# Replacements in a nanobody against the HP domain of actin-binding LIM protein 3

The target is the HP domain of human actin-binding LIM protein 3.

Target sequence: MREYKIYPYELLLVTTRGRNRLPKDVDRTRLERHLSQEEFYQVFGMTISEFDRLALWKRNELKKQARLF

Starting nanobody, numbered sequentially along the chain: EVQLVESGGGLVQPGGSLRLSCAASGFTFSDYYMSWVRQAPGKGLEWIGRIKTDGSTLYNPSLKSLVTISRDNSKNTLYLQMNSLRAEDTATYYCAKLPFGKYGGSGGSYGEAYWGQGTTVTVSS

The predicted pose of the binder on its target:
């Protein structure tokens, strides 16, 4: 099981303004995994387990809407 | 159109205090969580904290003793009180609207996070 350091949502956002520099220990392909369980639910409206059962295209769509893609 | 305008920055001596304000317009302020972040010159963003719609707060543990976030929903204004300022607190401070709050799930509405242009705080003798 891969361990991800937890960061607040604000520090994980992909923005067009160039102000947000992701911490170097963040997996840029798995930004959503750096959210706590509580914040994951707040952002996506579902648990990580429920999210992982979705098709890839749907997971990617939700990540894009949350600016974590 | 969402607007966030930070103010209250300036030069302050070490050990001093400063209160920053963020005037919000273009959205229902009381429905959204708000946040403060800062960026020191040449560094990445540092999260200060977040305030929920009910006024409860969550802080960066390393800054918790130095800062207090509050909001006045009747004035659409977010505040950051900073005490015992040090040179390492020199930064541009940004107010941010989060895309969620009263309405949770899937990033809330399709609305995005917004931040202002920032206000600069310089802590120097």

All structures and binding outcomes here are computed, and none has been measured in an experiment.

## Step 1: G104S, G111A and A113I

Three small residues in the binder's CDR3 loop are enlarged. The starting design has no reliable pose, so their original contacts are unknown. Do these replacements make the binder less effective?

Prediction: No, more effective. This variant becomes the running best.

A defined pose emerges. Binder S104 rests against target Y41 and Q42, while I113 meets target Y9, E10 and L13. Binder A111 touches target A66, and its backbone hydrogen bonds to Q65 and R67. Added nonpolar surface and fewer flexible glycines may settle the loop, though this step cannot apportion the credit.

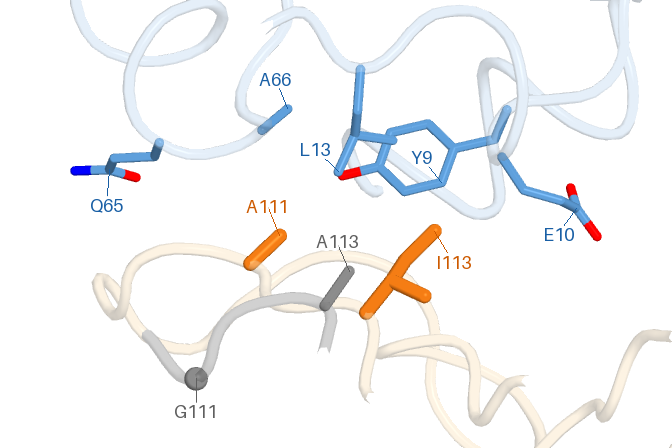
A113I and G111A with target Y9, E10, L13, Q65 and A66, showing old side chains in gray, new ones in orange and target residues in blue. Each close-up shows one of several predicted models, with close polar atoms joined by dashes; only those that persist from model to model count as bonds in the text.

## Step 2: I113T

Binder I113, which lies against target Y9, E10 and L13, becomes a smaller, more polar threonine. Does this variant outperform the running best?

Prediction: No, it underperforms, and I113 stays.

T113 reaches only target L13. Contacts shift elsewhere too: binder S106 gains target V43 and F44, while binder Y33 loses target Q42. Threonine probably offers too little hydrocarbon to cover the patch that isoleucine spans.

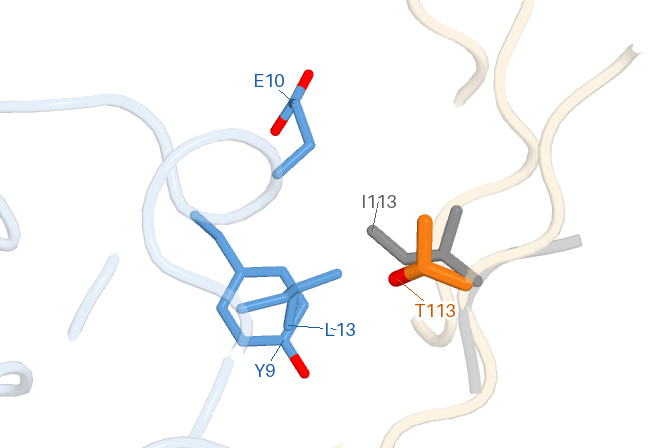
I113T beside target Y9, E10 and L13.

## Step 3: K52E, L98G and G105L

Binder K52, in CDR2, forms a salt bridge with target E38. In CDR3, L98 touches target E10, and G105 shares a backbone hydrogen bond with target Q42. Is binding impaired by replacing all three?

Prediction: Yes, it is impaired, and the set is dropped.

The binder can no longer be placed with confidence. A glutamate facing target E38 could be repelled, and glycine removes the packing supplied by binder L98, but the individual effects cannot be separated.

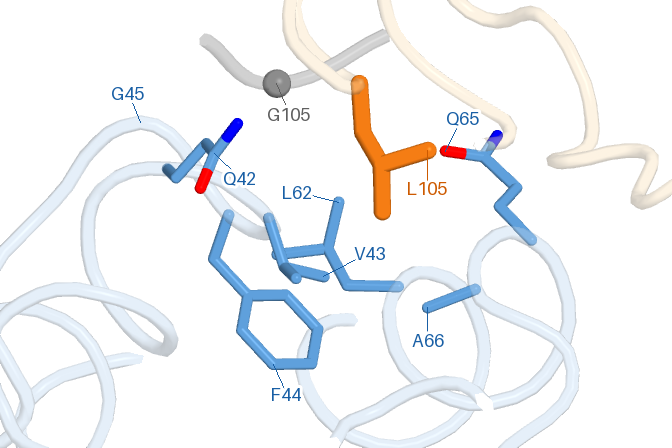
G105L among target Q42, V43, F44, G45, L62, Q65 and A66.

## Step 4: G105L and G107P

Two CDR3 glycines are replaced. G105 bonds to the backbone of target Q42, and G107 has no lasting contact. Does the pair render the binder less effective?

Prediction: No, it becomes more effective. Both replacements are carried forward.

Binder L105 trades the backbone bond for packing against target V43 and A66, while P107 only grazes target Q65. Leucine suits those nonpolar neighbours and proline may stiffen the loop, so either could be responsible. G105L is evidently tolerable in this setting, which points suspicion in step 3 toward K52E or L98G.

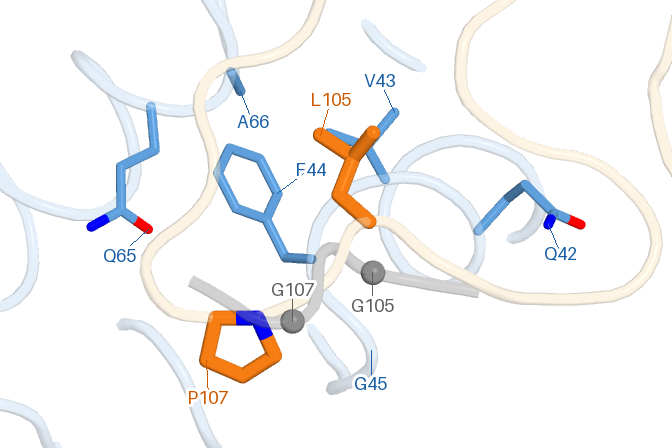
G105L and G107P with target Q42, V43, F44, G45, Q65 and A66.

## Step 5: I113L

The binder's isoleucine against target Y9, E10 and L13 becomes its isomer, leucine. Does the I113L variant bind better than the running best?

Prediction: No, they perform alike, and I113 is retained.

L113 keeps target E10 and L13 but loses Y9, and the backbone of binder W115 gains a hydrogen bond to target R17. Nonpolar bulk seems to matter more here than the exact branching.

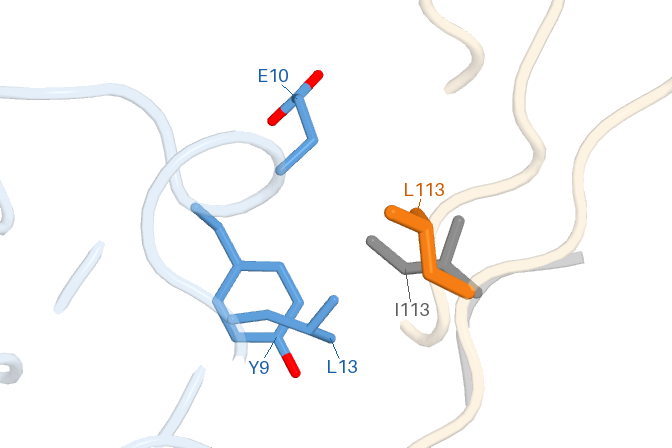
I113L beside target Y9, E10 and L13.

## Step 6: L105W

Binder L105, resting on target V43 and A66, becomes a much larger tryptophan. Is binding impaired?

Prediction: Yes, it is impaired. Leucine stays.

W105 keeps both partners and adds target Q65, and some framework contacts appear. However, binder Y33 and F100 both lose their hold on target Q42. The bulky ring may nudge the binder out of position, so that new contacts come at the expense of more useful ones.

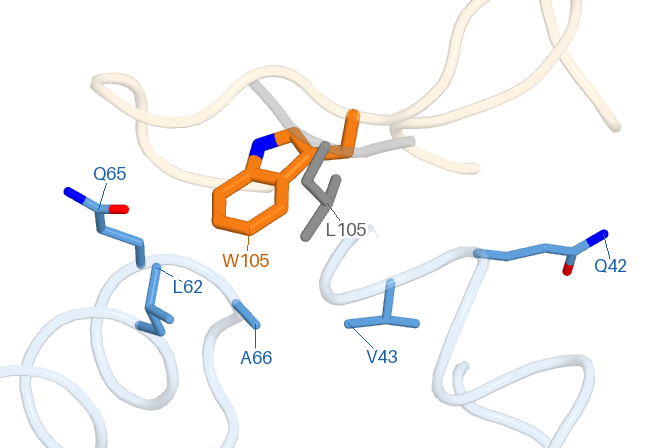
L105W among target Q42, V43, L62, Q65 and A66.

## Step 7: G101Y, Y110D and E112R

In CDR3, the G101 backbone hydrogen bonds to target Q42, Y110 lies along target K64, Q65 and R67, and E112 forms a salt bridge with that same arginine. Do the three replacements make the binder less effective?

Prediction: Yes, far less effective. None is kept.

No dependable pose remains to inspect. Tyrosine may not fit where glycine sits, aspartate gives up an aromatic surface, and arginine brings a positive charge toward target R67. Any combination could account for the loss.

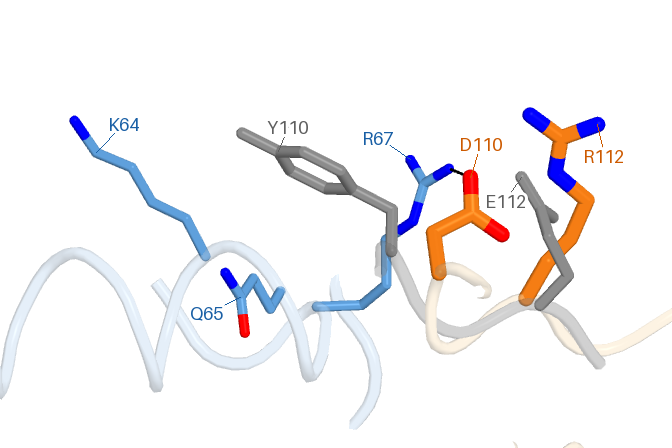
Y110D and E112R with target K64, Q65 and R67.

## Step 8: E112K

Binder E112, the salt-bridge partner of target R67, now has its charge reversed in a lone replacement. Does this variant outperform the running best?

Prediction: No, the two perform about equally. E112 remains.

K112 makes no persistent contact, and binder G108 loses its backbone bond to target Q65. The salt bridge appears dispensable, perhaps because water competes for these charges. Charge reversal alone is therefore an unlikely explanation for step 7, although arginine is not tested separately.

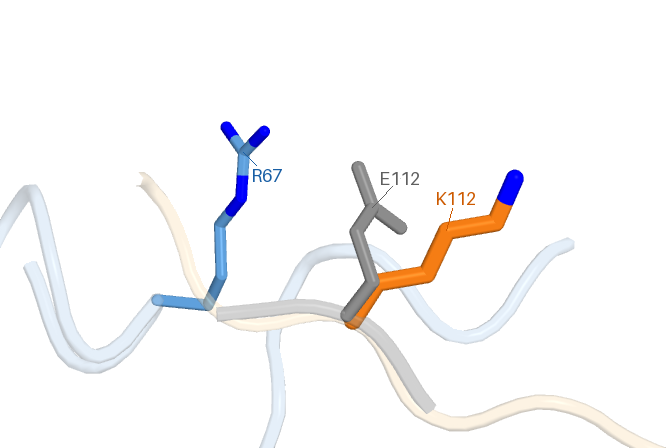
E112K near target R67.

## Step 9: A111G

Binder A111 touches target A66 and bonds through its backbone to target Q65 and R67. Is binding impaired by returning it to glycine?

Prediction: Yes, it suffers, so alanine is kept.

Both backbone bonds survive, but the contact with target A66 disappears, and binder Y110 loses target K64. New framework contacts do not compensate. The alanine methyl probably helps by filling a small space, restraining the backbone, or both. This isolates one useful part of step 1.

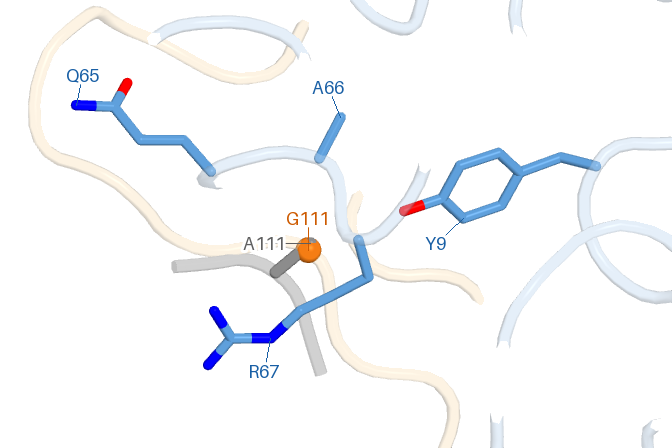
A111G with target Y9, Q65, A66 and R67.

## Step 10: S56T

Binder S56, in CDR2, has no consistent contact with the target. Does threonine here render the binder less effective?

Prediction: No, it is about equally effective, and S56 stays.

T56 also remains clear of the target, so its extra methyl presumably has nothing to engage. A backbone bond from binder W115 to target R17 appears without evident benefit.

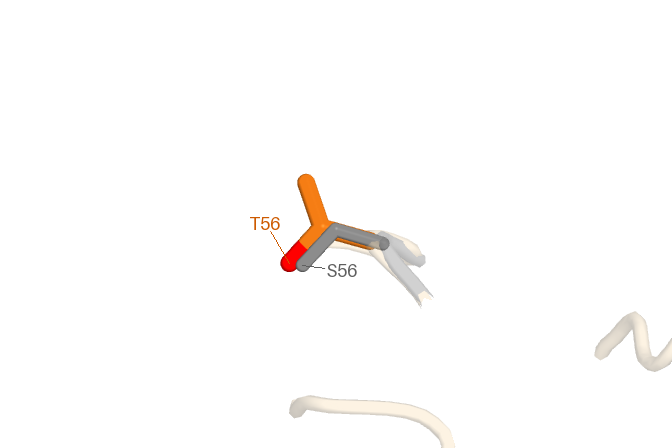
S56T, with no target residue near enough to be drawn.

## Step 11: R50K

Binder R50, in CDR2, forms salt bridges with target E10 and E39. Lysine keeps the positive charge on a smaller head group. Does the R50K variant outperform the running best?

Prediction: Yes, it outperforms it and is carried forward.

K50 bridges the same two glutamates, and the backbone of binder G116 gains a hydrogen bond to target R19. That bond also appears in the poorer variant of step 9, so the contacts do not clearly explain the gain. Lysine may simply fit more easily between the acids.

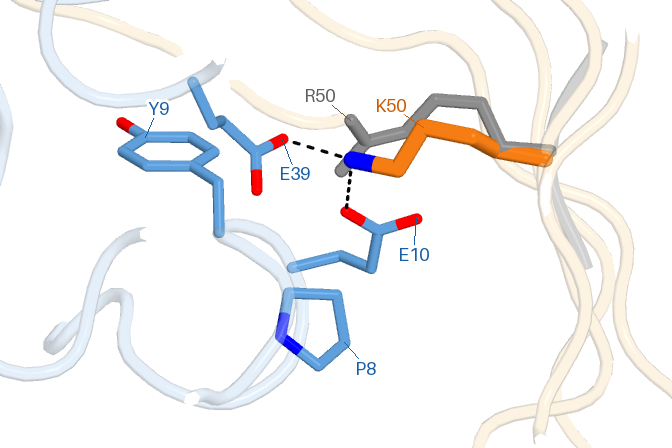
R50K with target P8, Y9, E10 and E39.

## Step 12: I113D

Binder I113, still against target Y9, E10 and L13, becomes a short, negatively charged aspartate. Is binding impaired?

Prediction: Yes, severely. Isoleucine stays.

The complex no longer has a trustworthy pose. A likely reason is that aspartate removes nonpolar packing while placing a carboxylate, which is costly to bury, near target E10.

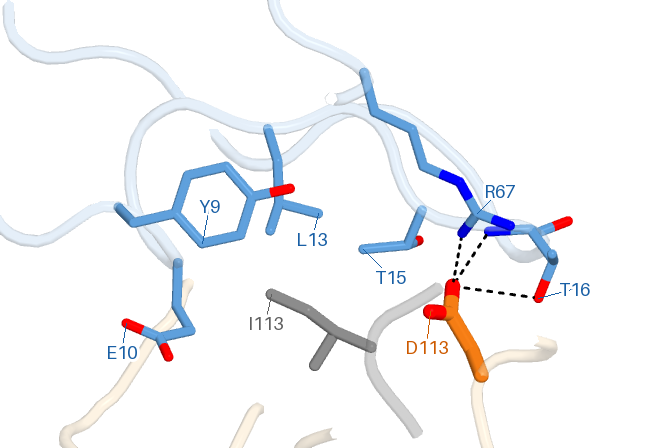
I113D among target Y9, E10, L13, T15, T16 and R67.

## Step 13: L98A and Y110E

In CDR3, L98 touches target E10, and Y110 covers target K64, Q65 and R67. Do alanine and glutamate at these positions make the binder less effective?

Prediction: Yes, much less effective. Neither is adopted.

Again the binder's placement is uncertain. Glutamate might seem suited to the target's lysine and arginine, but it lacks a flat ring to lie along their side chains. Both variants with an acid at binder position 110 fare badly, yet both that shorten L98 also lose ground, and neither position is changed alone.

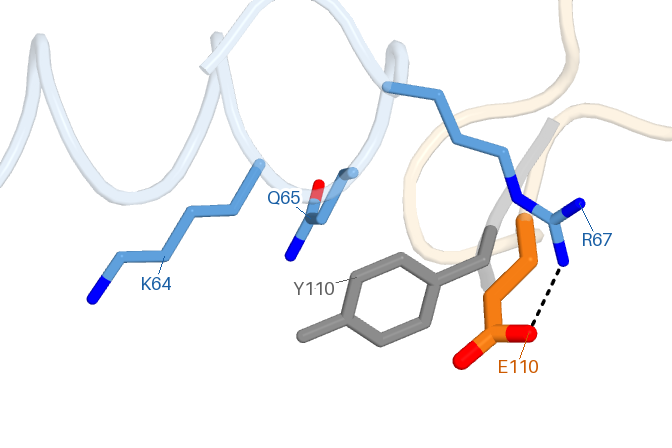
Y110E beside target K64, Q65 and R67.

## Step 14: I113E

Binder I113, in contact with target Y9, E10 and L13, becomes glutamate, which reaches one carbon farther than aspartate. Does this variant outperform the running best?

Prediction: No, it underperforms by a wide margin and is discarded.

E113 keeps target L13 and hydrogen bonds to T15, but leaves Y9 and E10. Despite some new contacts elsewhere, binder G101 and Y103 lose their backbone bonds to target Q42. The acid may be turning away from target E10 and disturbing the loop, consistent with a need for nonpolar bulk here.

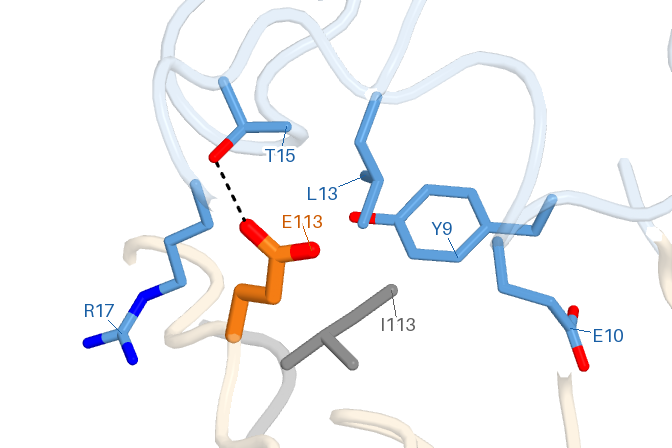
I113E with target Y9, E10, L13, T15 and R17.

## What this target wants from a binder

The overall best design carries R50K, G104S, G105L, G107P, G111A and A113I. It is predicted to bind far better than the start, with moderate confidence in the modelled interface.

Final sequence: EVQLVESGGGLVQPGGSLRLSCAASGFTFSDYYMSWVRQAPGKGLEWIGKIKTDGSTLYNPSLKSLVTISRDNSKNTLYLQMNSLRAEDTATYYCAKLPFGKYSLSPGSYAEIYWGQGTTVTVSS

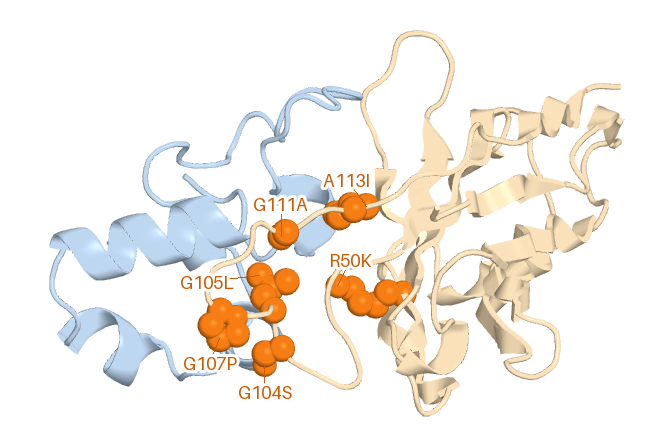
The whole final complex, with the target in pale blue, the binder in pale orange and side chains that differ from the start as orange spheres.

The predictions most clearly favor a sizeable aliphatic residue, isoleucine or leucine, at binder position 113, facing the target's Y9, E10 and L13 patch. Near target A66, they favor alanine over glycine at binder position 111, and leucine over tryptophan at 105.

The target's acidic E10, E38 and E39 are met by binder K50 and K52, with lysine preferred to arginine at 50. Target Q42 is held by binder Y33, F100, G101, Y103 and S104, and several poorer variants lose part of that network. Binder K52, L98, G101 and Y110 look worth keeping, although the evidence comes only from combined replacements. Binder positions 56 and 112 tolerate the single replacements tried.

The predictions argue against a small polar residue or, above all, an acid at binder position 113, against excess bulk at 105, and, less certainly, against trading the aromatic ring at 110 for a negative charge.